# Designing a minibinder for a SnoaL-like polyketide cyclase

The target is a SnoaL-like polyketide cyclase from Chitinophagaceae, and the sequence used here may be a single domain of the protein.

Target sequence: MSLRAFIHDFYENAINGKAKTRALLEPFVADETLLEHVDSFEAGFPLYRVAIEDIVEEGNRIVLRARFHGTHTGNFNGIPASGRTVEVPFMMMYHIEDGKIVQHWLFADTMDLLTQMGMMKRPEAQAAV

The site combines hydrophobic side chains on helices, including Phe41 and Leu114, with two loop stretches, Phe76 to Ser82 and Gly118 to Lys121. The binder has 63 residues and three helices.

Starting binder: MDELMYLIFNPKKDPEARRKLKPYLEGLLRESRERREEEGEDWDEYIRLREGALKSVREVEAA

The two are predicted to dock like this:
Amino acid sequence: MSLRAFIHDFYENAINGKAKTRALLEPFVADETLLEHVDSFEAGFPLYRVAIEDIVEEGNRIVLRARFHGTHTGNFNGIPASGRTVEVPFMMMYHIEDGKIVQHWLFADTMDLLTQMGMMKRPEAQAAV
Amino acid sequence: MDELMYLIFNPKKDPEARRKLKPYLEGLLRESRERREEEGEDWDEYIRLREGALKSVREVEAA
């Protein structure tokens, strides 16, 4: 199975609209810090979805340009539910060995997420141009 | 700013994260209360979320 097919299967079968249980995740993920990340975000944003916008692969590495879609109805890392729906672009690199994700690197604007949640407010001088 | 973001998104990577996060949350809460006095009720939701986050940190710290 290609890495592209693997990553699409991962998101569609374990993540998108799913409860993200260990039984759903463990066929795809051996990286414990990724499992903890998914747990934290699922707790804050139940049944959250990721739309893959672009995929680049080389060897055992795959890079996604993607978009997180969730509604903040749970507790996220101590932050109580805001009820807000968020949409956050991100990039993720996965390293895959023996058919499982063994390491990941996430690149996202975390201030953007906290702003959309209503936890932070950007100064007006940074309004969109 | 970068430390606050790191602490919020990586609570398990630093055993001192809750202690370090507390003064940032206190500052944010104080800011939102001051801005509420100046600008009104639009800040009420910021206050609620920041109070909740701070309460969460205090409960973990006390345990």
């Amino acid at each position: 199975m290609s890495l592209r097919a693997f990553i699409h299967d991962f998101y569609e079968n374990a993540i998108n609209g799913k409860a993200k249980t260990r039984a759903l995740l463990e066929p795809f993920v051996a990286d414990e810090t990724l499992l903890e990340h998914v747990d934290s975000f699922e707790a804050g944003f139940p049944l959250y979805r990721v739309a893959i916008e672009d995929i680049v692969e080389e060897g055992n590495r795959i890079v996604l340009r993607a978009r997180f879609h969730g509604t903040h109805t749970g507790n996220f890392n101590g932050i109580p539910a805001s009820g807000r729906t968020v949409e956050v672009p991100f990039m993720m690199m996965y390293h895959i060995e023996d058919g499982k994700i063994v390491q990941h690197w996430l690149f996202a604007d975390t201030m953007d997420l906290l702003t959309q949640m209503g936890m932070m407010k950007r100064p007006e001088a940074q309004a969109a141009v | 700013m970068d430390e606050l973001m790191y602490l919020i998104f990586n609570p398990k990577k630093d055993p001192e994260a809750r202690r370090k996060l507390k003064p940032y949350l206190e500052g944010l809460l104080r800011e939102s209360r001051e801005r509420r006095e100046e600008e009104g009720e639009d800040w009420d939701e910021y206050i609620r979320l920041r109070e909740g986050a701070l309460k969460s940190v205090r409960e973990v710290e006390a345990a």

All structures and binding effects described here are computed, and none has been measured. Each variant makes one swap in the parent sequence, meaning the best design so far, and is compared with it.

## Helix 3 and the target's Met119 loop

What happens when R50Y puts a tyrosine in the binder's third helix? The variant scores far below the parent sequence. Binder Arg50 rests against target Met119 and hydrogen-bonds to its backbone, whereas the tyrosine version has no reliable predicted placement. A rigid ring may be unable to put its donor where arginine does.

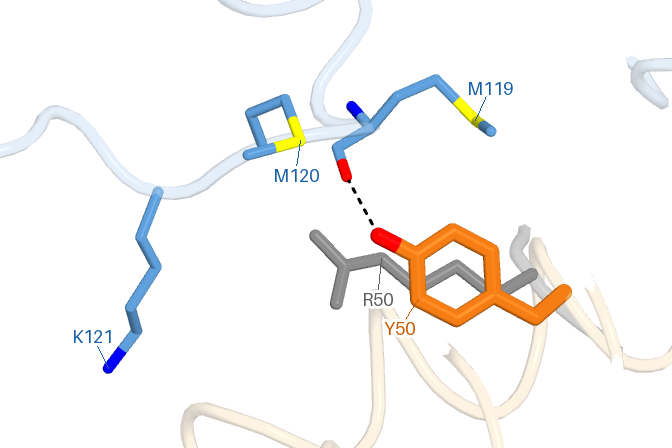
R50Y near target Met119, Met120 and Lys121, with the old side chain in gray, the new one in orange and target residues in blue. Here and below, any dashes link polar atoms that lie close in one sampled model; the text counts only contacts that most of the models share.

How does a flexible side chain fare there, with R50M? This swap is computed to be strongly unfavorable, and the binder's position is again uncertain. Methionine has no side-chain donor, which suggests that nonpolar contact alone cannot replace Arg50.

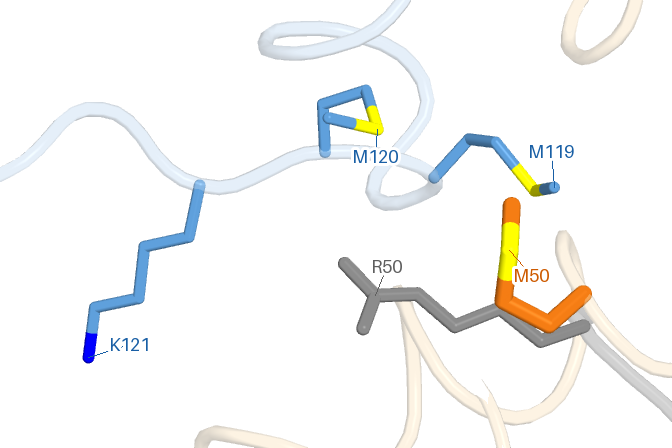
R50M laid onto the earlier pose, beside target Met119, Met120 and Lys121.

## Helix 1 and the surface around target Phe41

What does F9M do in the first helix? It scores far above the starting design and becomes the parent sequence. Binder Phe9 touches only target Phe41, while Met9 also reaches His37 and Asn77. The binder's N-terminus rearranges too: Met1 leaves target Met111 for a backbone hydrogen bond with target Leu106, Asp2 hydrogen-bonds to target Thr110, and Leu4 lies against that threonine. A flexible, unbranched chain may let the whole helix settle more closely.

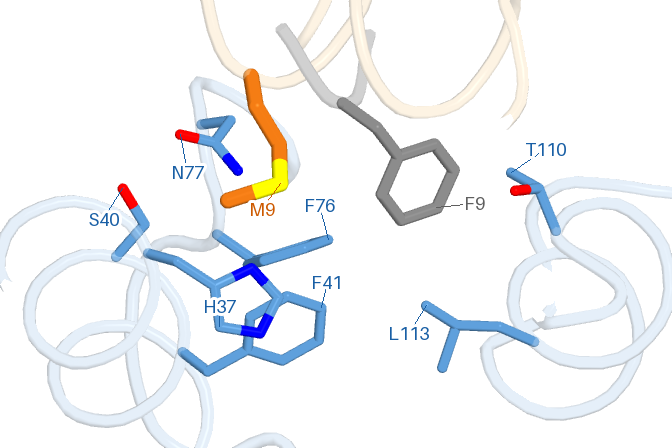
F9M among target residues including His37, Phe41 and Asn77.

Is there room for tryptophan, with M9W? The variant scores far below the parent sequence. Binder Trp9 touches target His37 and Leu106 but gives up Phe41 and Asn77. Although binder Leu7 and Ile8 gain contacts, the hydrogen bonds from Met1 and Asp2 disappear, as if the large ring displaces the helix.

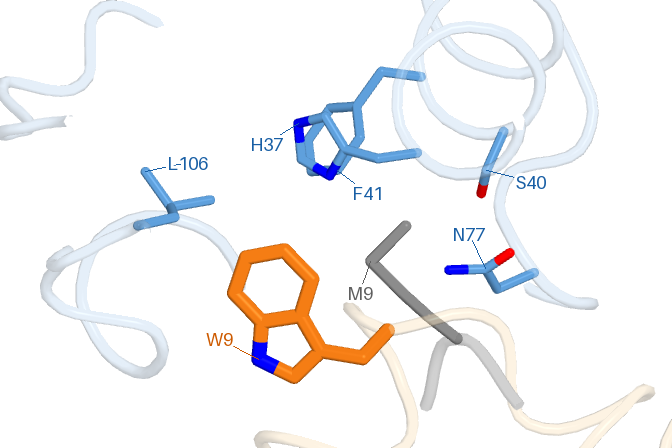
M9W with target His37, Phe41, Asn77 and Leu106.

## Helix 3 between the target loops

Does the position of a branch matter, as in L49I? The swap is computed to be unfavorable. Binder Leu49 bridges both target loops, touching Ile79, Pro80 and Ser82 on one side and Gly118 and Met119 on the other. Ile49 keeps only the latter pair, perhaps because branching nearer the backbone gives it the wrong shape to span the gap.

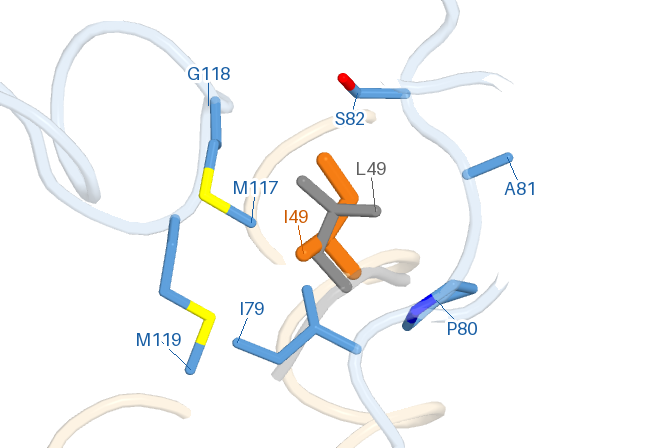
L49I with target Ile79 to Ser82 and Met117 to Met119.

## The N-terminus, helix 1 and the following loop

What if M1Q makes the binder's first residue polar? It scores far below the parent sequence. The backbone hydrogen bond to target Leu106 is lost, Gln1 finds no lasting partner, and binder Asp2 and Leu4 release target Thr110. Glutamine has the same backbone as methionine, so the side chain's influence is presumably indirect.

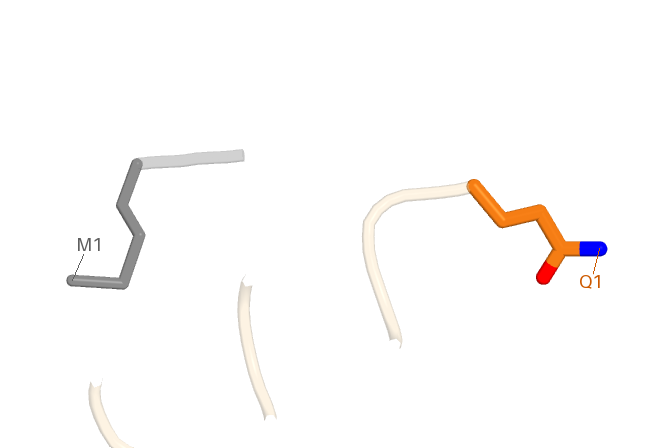
M1Q with the old binder laid onto the new pose, and no target residue near enough to draw.

How does a charge in helix 1, from M5R, affect the design? The effect is computed to be strongly unfavorable. Binder Met5 sits against target Phe41 and Thr110, but Arg5 makes no consistent contact, and the N-terminal hydrogen bonds go as well. This largely nonpolar patch probably offers a charged group little in return for shedding water.

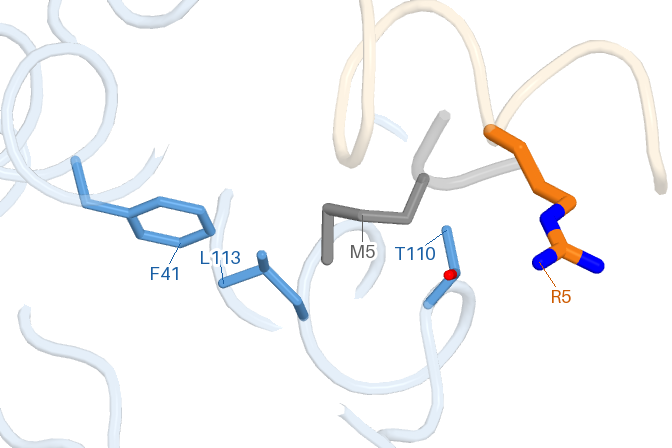
M5R beside target Phe41, Thr110 and Leu113.

What comes of trimming position 9 with M9A? The variant scores far below the parent sequence. Where binder Met9 covers target His37, Phe41 and Asn77, Ala9 only grazes Asn77, and the bonds from binder Met1 and Asp2 are lost. A methyl group seems too small for this space, just as the rings seem too bulky or rigid.

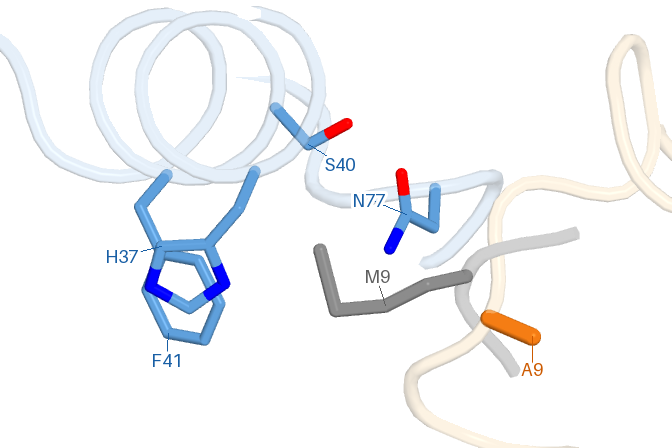
M9A with target His37, Ser40, Phe41 and Asn77.

And P11Y, in the loop just after the helix? It scores above the parent sequence and is carried forward alongside F9M. Binder Pro11 has no persistent target contact in the parent sequence, whereas Tyr11 lies against target Asn77 and hydrogen-bonds to its backbone. Binder Met9 also gains target Ser40 and Phe76. Tyrosine's mix of flat surface and polarity plausibly suits this loop, outweighing a lost contact between binder Leu4 and target Met111.

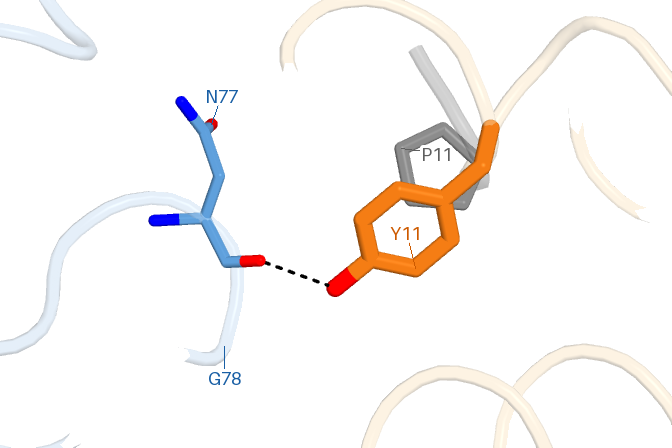
P11Y next to target Asn77 and Gly78.

## Contacts from helices 2 and 1

Does the second helix accept a polar residue, with L28N? The variant scores about level with the parent sequence, which keeps its leucine. Binder Leu28 and Asn28 both touch target Met120, so this contact does not appear to require a hydrophobic side chain.

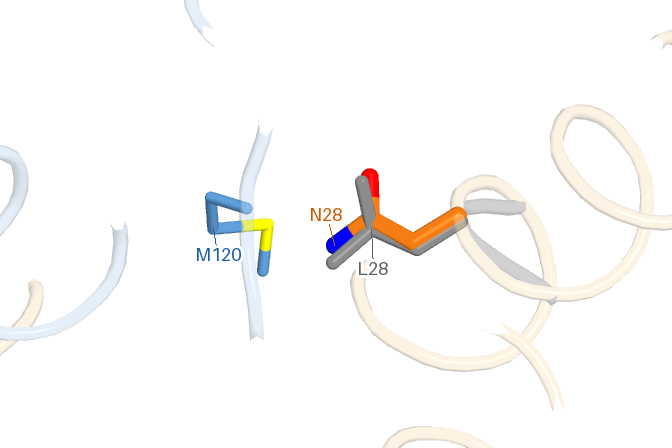
L28N beside target Met120.

What about M9I, which keeps position 9 hydrophobic and similar in size? It is computed to be unfavorable. Binder Met9 nestles against target His37, Ser40, Phe41 and Phe76, while Ile9 merely brushes the first three and Asn77. Reach and flexibility seem to matter beyond hydrophobicity.

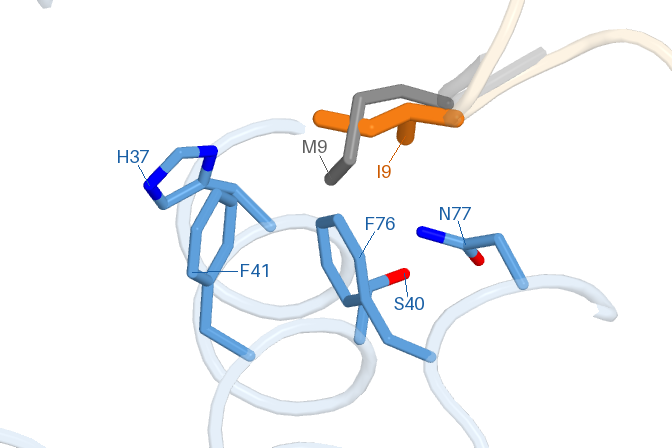
M9I among target His37, Ser40, Phe41, Phe76 and Asn77.

## Along the face of helix 3

Does removing a hydroxyl with S56A make a difference? The swap is computed to be roughly neutral and is not kept. Binder Ala56 meets target Gly78 as Ser56 does, suggesting that the hydroxyl contributes little.

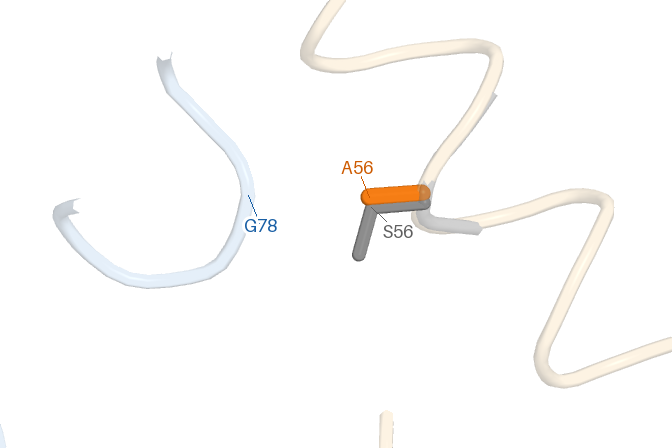
S56A next to target Gly78.

How does R50W compare with arginine? It scores below the parent sequence. Binder Trp50 preserves both the contact with target Met119 and the hydrogen bond to its backbone, but binder Met1 loses target Leu106, and Leu4 loses target Thr110 and Leu114. The local contacts do not explain the drop, though the bulky ring may shift the binder as a whole.

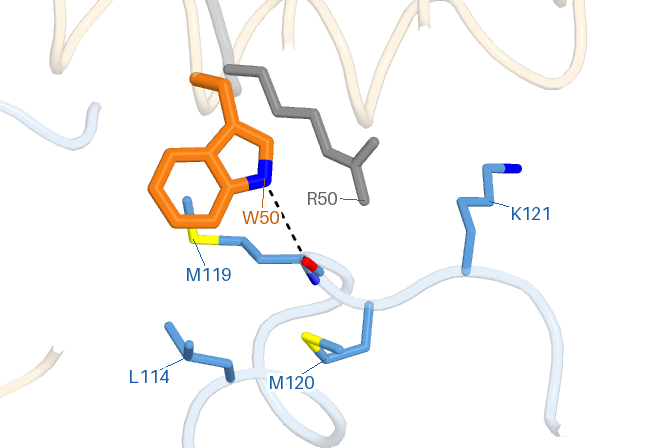
R50W with target Leu114, Met119, Met120 and Lys121.

What does a ring between the target loops do, with L49F? The swap is computed to be strongly unfavorable. Binder Phe49 touches the same target residues as Leu49. Elsewhere, binder Ser56 leaves target Gly78, and binder Glu45 gains a salt bridge to target Arg84. Crowding is possible, but these contacts do not account for so large a change.

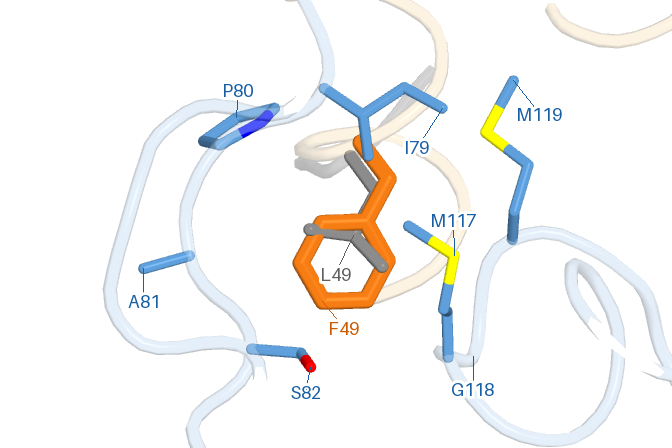
L49F with target Ile79 to Ser82 and Met117 to Met119.

How sensitive is the neighboring position to R48Y? The variant scores about the same, so the parent sequence stands. Binder Arg48 hydrogen-bonds to the backbone of target Ala81, while Tyr48 leans on target Pro80, and binder Glu45 again pairs with target Arg84. The gains and the loss may simply balance.

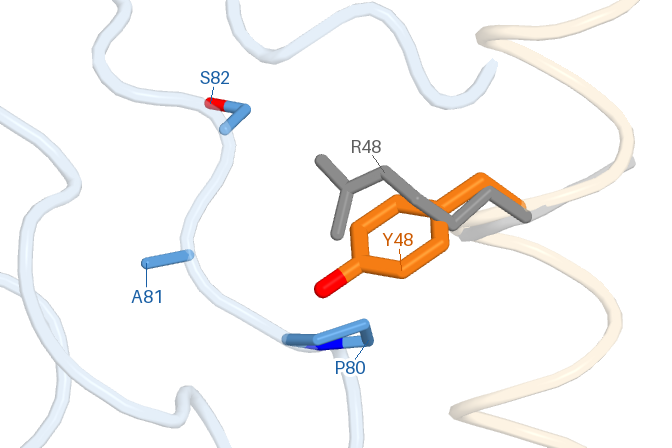
R48Y beside target Pro80, Ala81 and Ser82.

## The binder loop near target Glu36

What follows when K13P puts a proline in the loop? The variant scores far below the parent sequence. Binder Lys13 forms a salt bridge with target Glu36, and with Pro13 no dependable arrangement of the complex emerges. Proline both removes the charge and restricts the backbone, and either could be responsible.

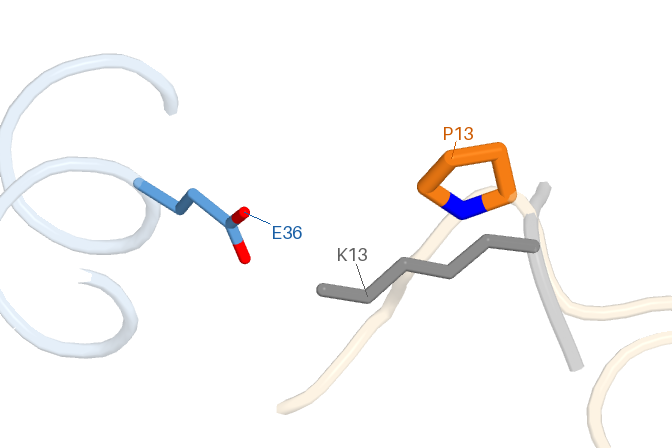
K13P laid onto the earlier pose, near target Glu36.

## Helix 3 beside target Pro80 and Lys121

What does adding a side chain with G52L bring? It is computed to be unfavorable. Binder Gly52 skims target Gly78 and Pro80, and Leu52 makes fuller contact with Pro80. However, binder Arg48 loses its bond to target Ala81, and binder Leu49 loses target Ser82 and Met119. The added bulk probably props the helix away from the loops.

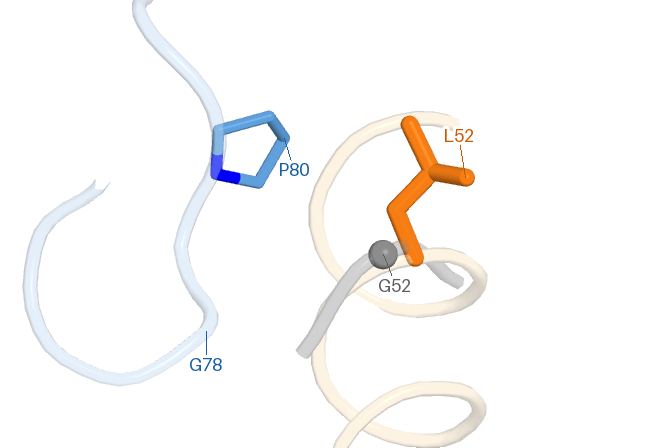
G52L next to target Gly78 and Pro80.

How much changes when W43Q replaces a large ring with an amide? The variant scores on a par with the parent sequence and is not adopted. Binder Trp43 lies against target Lys121, while Gln43 has no regular partner, and binder Arg35 comes near that like-charged lysine. The tryptophan contact appears dispensable.

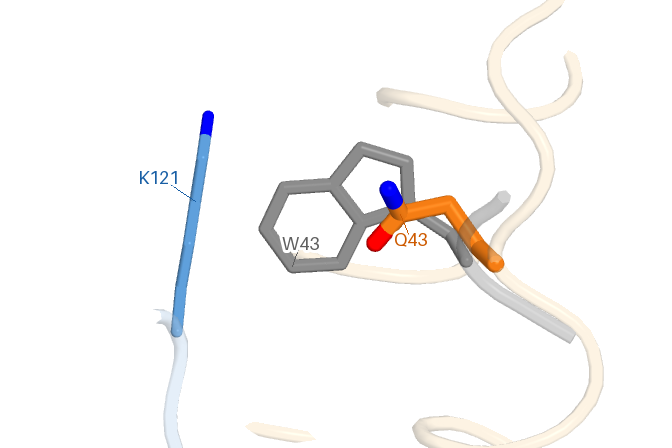
W43Q beside target Lys121.

## The whole interface

The best design overall is F9M/P11Y, which scores far above the start and has a confidently predicted interface.

Final binder: MDELMYLIMNYKKDPEARRKLKPYLEGLLRESRERREEEGEDWDEYIRLREGALKSVREVEAA

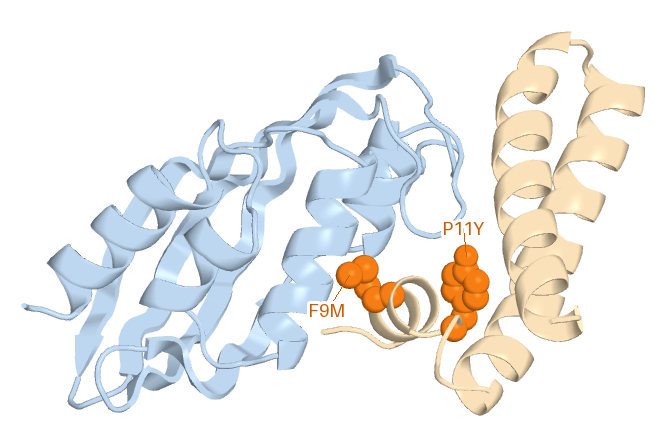
The final complex, with the target in pale blue, the binder in pale orange and the side chains changed by F9M/P11Y as orange spheres.

The predictions favor a binder that holds two regions of this target. Around target Phe41, they favor flexible, nonpolar methionines at binder positions 5 and 9. On one side of these, binder Met1 and Asp2 hydrogen-bond to target Leu106 and Thr110. On the other, binder Tyr11 engages target Asn77, and binder Lys13 pairs with target Glu36.

At the target loops, they favor leucine at binder position 49 to span the gap, arginine at 50 to reach the backbone of target Met119, and glycine at 52 to leave room. Binder positions 28, 43, 48 and 56 each tolerate the one swap tried. For predicted binding, the changes to avoid are glutamine at 1, arginine at 5, an aromatic, tiny or branched residue at 9, proline at 13, a reshaped side chain at 49, an aromatic or methionine at 50, and extra bulk at 52.